# Stepwise mutation of a minibinder against an ArsR family regulator

A single tryptophan stood out among the aliphatic and charged residues of the binding site on the target, a bacterial DNA-binding transcriptional regulator of the ArsR family. Its partner was a helical minibinder of 79 residues. All structures and binding effects were computed, not measured, and may be mistaken.

Target sequence: MRRTPKPMLLDLVFAALSDATRRGLLTRLIDGEATVGELAEPLQMSLPAVSKHLRVLEDAGLLRRRINGRTHYITANPKPLHEAVNWIERHRQMWEGSFDKPASLVERAPPETPAGETGTPEMA

Starting binder sequence: SNEAIFDFFETIARLLGKFLRKAIGDDEVDELVESILKMIEKAKSEGSDDKKKAAYQIKEIAKELKKLIKLLEEAEKKQ

Predicted structure:
Amino acid sequence: MRRTPKPMLLDLVFAALSDATRRGLLTRLIDGEATVGELAEPLQMSLPAVSKHLRVLEDAGLLRRRINGRTHYITANPKPLHEAVNWIERHRQMWEGSFDKPASLVERAPPETPAGETGTPEMA
Amino acid sequence: SNEAIFDFFETIARLLGKFLRKAIGDDEVDELVESILKMIEKAKSEGSDDKKKAAYQIKEIAKELKKLIKLLEEAEKKQ
Repeated sequence: MRRTPKPMLLDLVFAALSDATRRGLLTRLIDGEATVGELAEPLQMSLPAVSKHLRVLEDAGLLRRRINGRTHYITANPKPLHEAVNWIERHRQMWEGSFDKPASLVERAPPETPAGETGTPEMA
Repeated sequence: SNEAIFDFFETIARLLGKFLRKAIGDDEVDELVESILKMIEKAKSEGSDDKKKAAYQIKEIAKELKKLIKLLEEAEKKQ
């Protein structure tokens, strides 16, 4: 009965993808590997600003790093997207499983609970 | 909120589609991604205030996103 703790990785993925700059960085990294400098120039961002966003993406598992000599090349990693979709589907499946049984009258979870539980995001 | 979930699904669909296009470049990938995006747009435009309808739409969209994931997993194995 240990269903209370949520994986930190999934929370990191949702947070990482909620920011338009980070989505843009990830999209660029899908097209091909890059260094921090190569990412910063077209976005008109400082190297520290880009590095901060890359840290958030890396902590969520969305980046891979390849080292060639002294140069670090960064690429996008799709694996955490798989986890996010699977988590959403598993949560839905728990509702569907309960509903599909003949004893569905015994316990019925409202479908609305997961949709608004985190509250309203406040955006600038 | 249901709008936030649909926005998240749209983000995932576009990212997975871009990964797949990089990996295999198949026109069928584009068709699947476009179909998923249309499902999401329809869900948003119908005003998914009905919680049962929203849950059904989430289920259907997630099922289609898993098709993209499976294709990407297969493409990665052929590396």

## Step 1: K59M

With K59M installed in helix 3, the binder was predicted to be far inferior to the starting design. Binder K59 had rested against target R92 despite their like charges. Methionine removed that repulsion, yet the variant could not be placed reliably, a result the contacts did not explain.

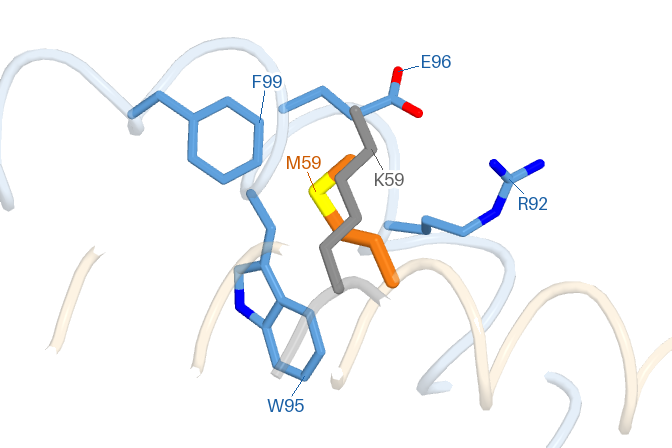
K59M near target R92, W95, E96 and F99, with the old side chain gray, the new one orange and target residues blue. Each close-up shows one of several predicted models, with close polar atoms joined by dashes; the text counts only contacts that most of the models share.

## Step 2: K51Y

According to the structural model, K51Y greatly decreased binding. Binder K51, in helix 3, had no persistent target contact, so no lost interaction accounted for the uncertain placement of the tyrosine variant.

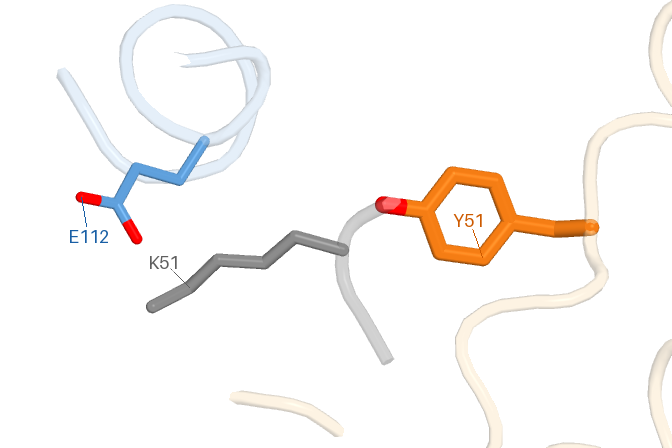
K51Y, overlaid on the earlier pose, with target E112.

## Step 3: L15V

L15V probably meant a large loss in predicted affinity. Binder L15, in helix 1, had nestled among target L17, L26 and L81, whereas valine gave no dependable binding mode. The shorter, β-branched side chain may have underfilled this leucine cluster and suited the helix less well.

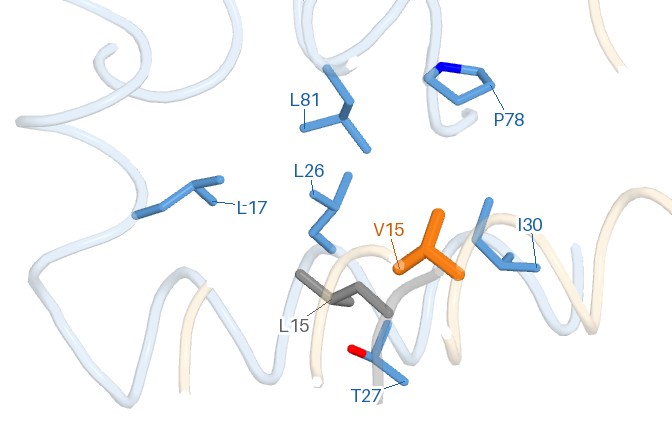
L15V with target L17, L26, L81 and their neighbors.

## Step 4: K18F

When K18F was examined, computed binding was sharply diminished. Binder K18, in helix 1, had lain along target T27 and I30 and formed a salt bridge with D31. Phenylalanine offers nonpolar surface but cannot pair with a carboxylate, perhaps explaining why no convincing complex emerged.

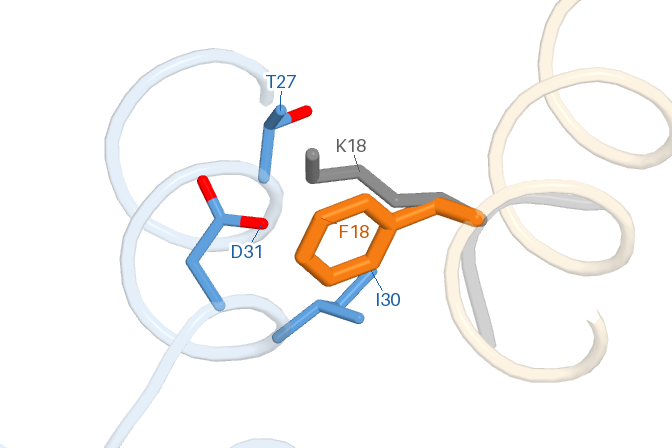
K18F, overlaid on the earlier pose, with target T27, I30 and D31.

## Step 5: I69G

With I69G in place, the binder was predicted to be superior, and it became the best design so far. Binder I69, in helix 3, had contacted target H82 and V85. Glycine only grazed H82, and binder I12 also lost contact with V85. These losses did not explain the gain, although removing bulk may have let the helices settle differently.

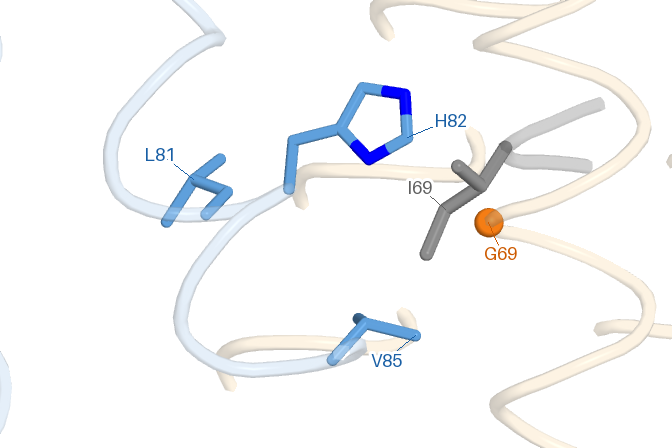
I69G with target L81, H82 and V85.

## Step 6: K22M

The model indicated that K22M, added to the I69G design, greatly decreased binding. Binder K22, in helix 1, had hydrogen-bonded to the backbone of target D31; methionine merely brushed I30 and D31. The binder shifted, bringing its F8 against target L17 and its I58 against target W95, but these contacts apparently could not replace the polar anchor.

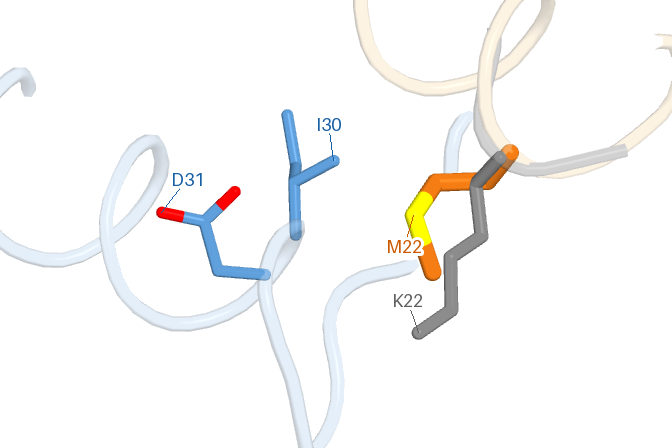
K22M with target I30 and D31, the old binder overlaid on the new pose.

## Step 7: F19T and A62V

F19T with A62V likely brought a large loss in modelled affinity, leaving the binding mode unresolved. Binder F19, in helix 1, had spanned target I30, A76, N77, P78 and L81, while binder A62, in helix 3, scarcely reached target I88. Threonine was plausibly too small and polar to replace the ring, although neither mutation was tested alone.

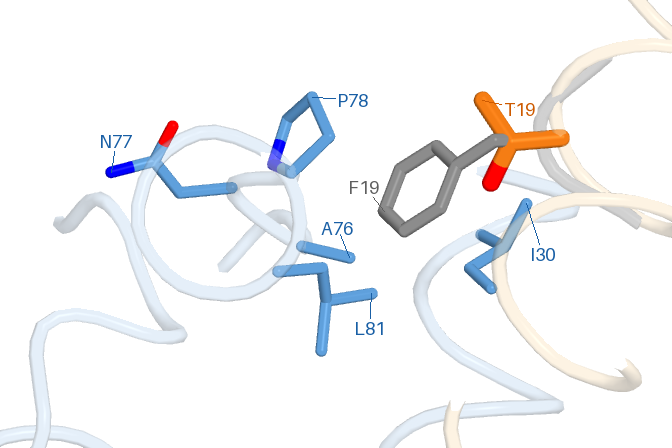
F19T, overlaid on the earlier pose, with target I30, A76, N77, P78 and L81.

## Step 8: K18W

K18W was examined next, and predicted binding fell steeply. The binder lysine's contacts with target T27, I30 and D31 gave way to an ill-defined complex. As with phenylalanine, a rigid, neutral ring seemed a poor substitute for a flexible cation.

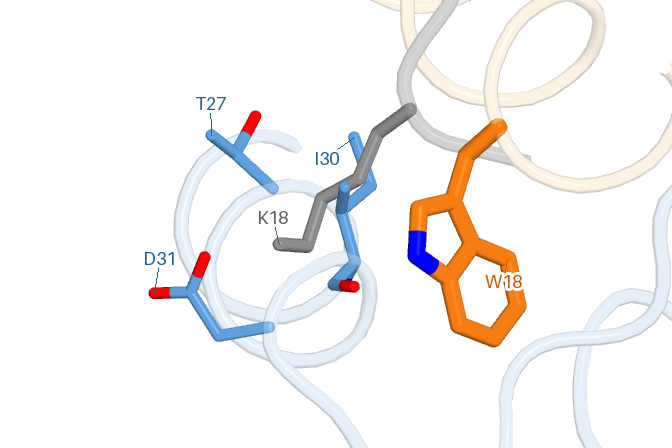
K18W with target T27, I30 and D31.

## Step 9: F8L

Carrying F8L, the design was expected to be a superior binder, and the mutation was kept alongside I69G. In the best design so far, binder F8 in helix 1 had contacted target L10, V13 and F14. Leucine met F14 and L17 as the binder repositioned, and binder I12 regained target V85. The smaller hydrophobe may have let helix 1 seat more closely.

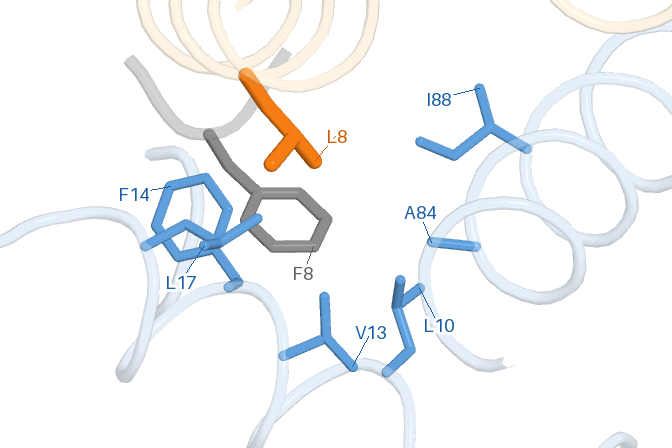
F8L with target L10, V13, F14, L17, A84 and I88.

## Step 10: L15A

In the model, L15A greatly decreased binding. Binder L15 had still engaged target L17, L26 and L81, and with alanine no trustworthy arrangement was found. Together with the valine result, this suggested that the cluster needed leucine's reach.

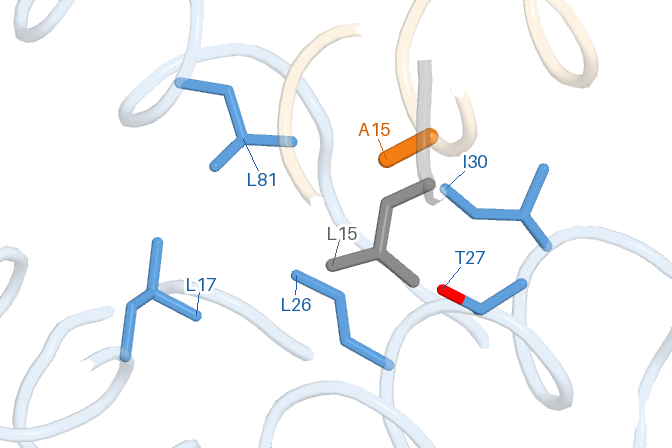
L15A with target L17, L26, T27, I30 and L81.

## Step 11: A55N and A62V

A55N with A62V, both in helix 3, amounted to a gain in predicted affinity, and both were carried forward. Binder A55 had lightly touched target R92 and E96, and asparagine added an equally faint contact with W95. Binder residue 62 now lay against target E89, whether alanine or valine. These small differences did not explain the gain or assign it to either mutation. Valine's acceptance here did point to F19T as the likelier liability in step 7.

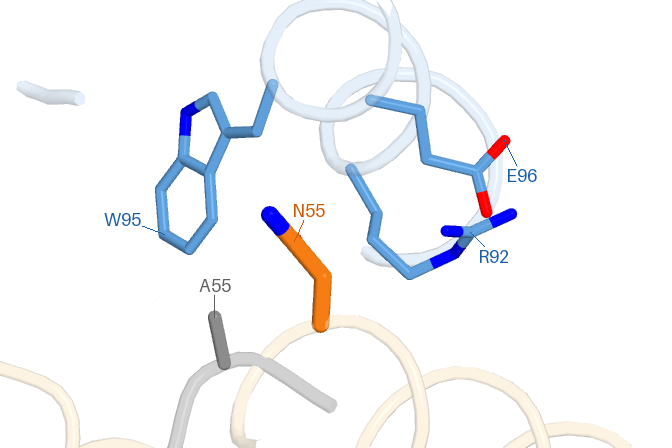
A55N with target R92, W95 and E96.

## Step 12: N55Y and E73Y

With N55Y and E73Y installed, the binder was predicted to be inferior. Where binder N55 had made only glancing contacts, tyrosine lay against target R92, W95, E96 and F99 and hydrogen-bonded to the side chain and backbone of R92. Farther along helix 3, binder E73 had contacted target H82, whereas Y73 found no lasting partner. Either mutation could have been responsible.

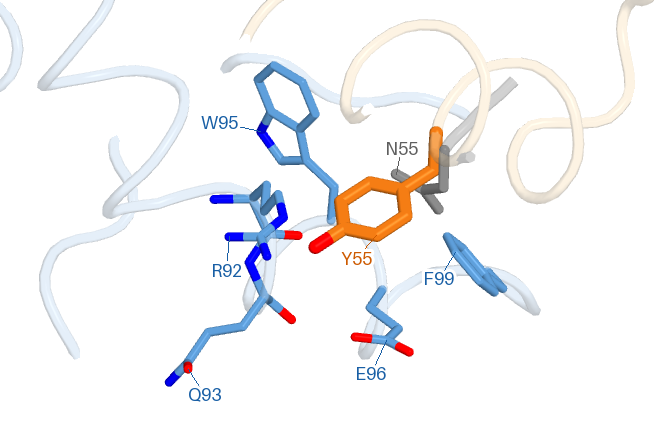
N55Y with target R92, Q93, W95, E96 and F99.

## Step 13: F9I and F19P

F9I with F19P probably meant a severe loss in computed affinity, and the complex became indeterminate. Binder F9 had leaned on target I88, and binder F19 had covered target I30, A76 to P78, and L81. Helix 1 lost both rings, and proline, lacking a backbone amide hydrogen, may also have distorted it. The effects could not be separated.

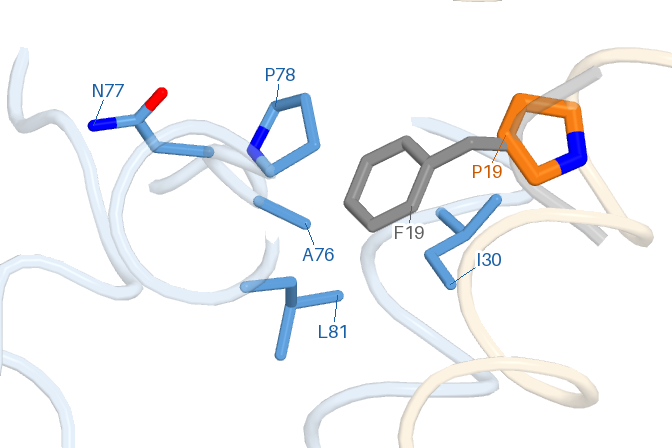
F19P, overlaid on the earlier pose, with target I30, A76, N77, P78 and L81.

## Step 14: K59M

K59M was re-examined on the best design so far, and modelled binding was diminished. Methionine kept the lysine's contact with target R92 and added E89. Meanwhile, binder L15 gained target I30, but binder F19 lost target L81. That rearrangement may have outweighed any relief of charge repulsion.

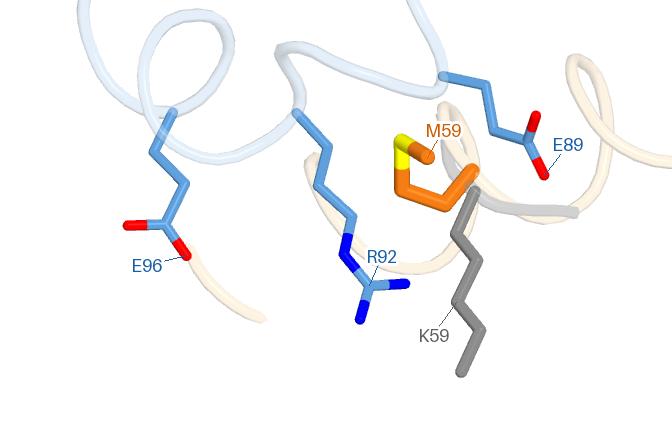
K59M with target E89, R92 and E96.

## Step 15: T11S and D49K

With T11S and D49K, the binder was predicted to be roughly equivalent, and neither was retained. Binder T11, in helix 1, had contacted target L17 and R23, whereas serine kept only L17. Binder residue 49, in a loop, made no sustained contact with either charge. The R23 contact thus appeared dispensable, unless the mutations offset each other.

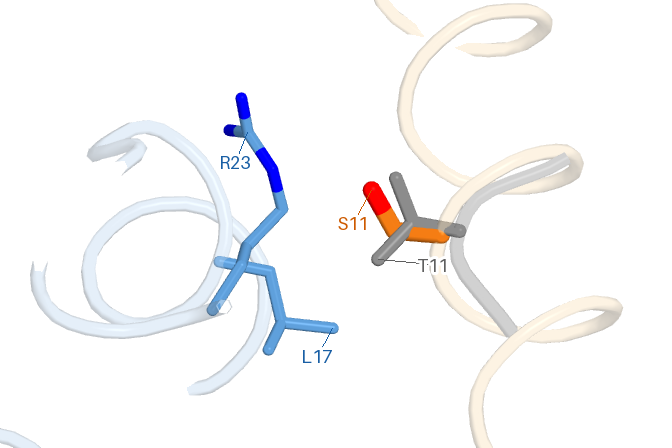
T11S with target L17 and R23.

## Step 16: N55I

According to the model, N55I decreased binding. Isoleucine replaced the asparagine's light contacts with firmer ones to target W95, E96 and F99. Binder K51 also reached target F99, but binder I58 lost target R92. As in step 12, more contact here accompanied a poorer prediction, possibly because it drew helix 3 from a better position.

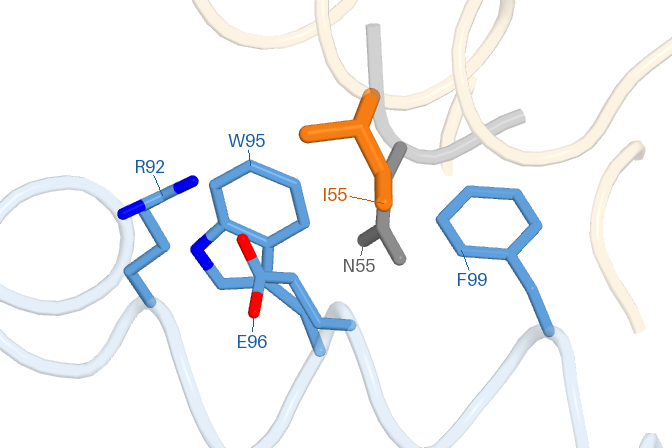
N55I with target R92, W95, E96 and F99.

## The design carrying F8L, A55N, A62V and I69G

The best design overall arose in step 11. It was predicted to bind far better than the starting design, with a confidently modelled interface.

Final binder sequence: SNEAIFDLFETIARLLGKFLRKAIGDDEVDELVESILKMIEKAKSEGSDDKKKANYQIKEIVKELKKLGKLLEEAEKKQ

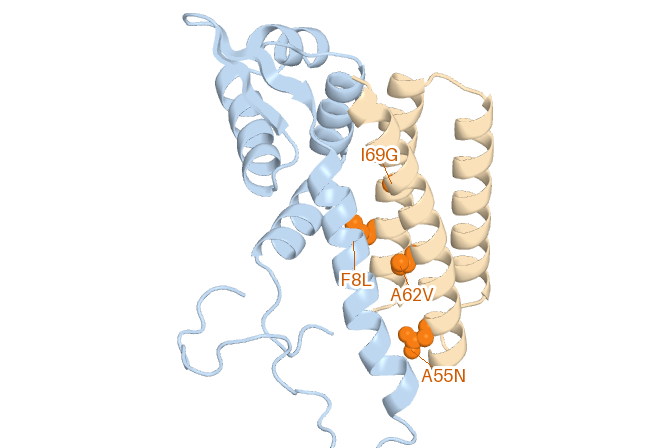
The final complex, with the target pale blue, the binder pale orange and side chains that differ from the start as orange spheres.

## What the predictions favored

The predictions favored a hydrophobic face on binder helix 1. This comprised leucine rather than phenylalanine at position 8 against target F14, leucine at 15 among target L17, L26 and L81, and probably phenylalanine at 19 between target I30 and P78. Binder I5, F9, I12 and L16 extended that face over target L81, V85 and I88. Beside target D31, lysine was preferred at binder positions 18 and 22, although the K18 salt bridge was absent from the final model.

On helix 3, the favored binder had glycine at 69, N55 together with V62, and lysine rather than methionine at 59. Binder K66 formed a salt bridge with target E89, while binder L65 and L72 covered target V85 and P78, though these positions were never varied.

The predictions argued against shortening binder L15, replacing K18 or K22 with hydrophobes, or placing bulky hydrophobic side chains at position 55 merely to add contact around target W95.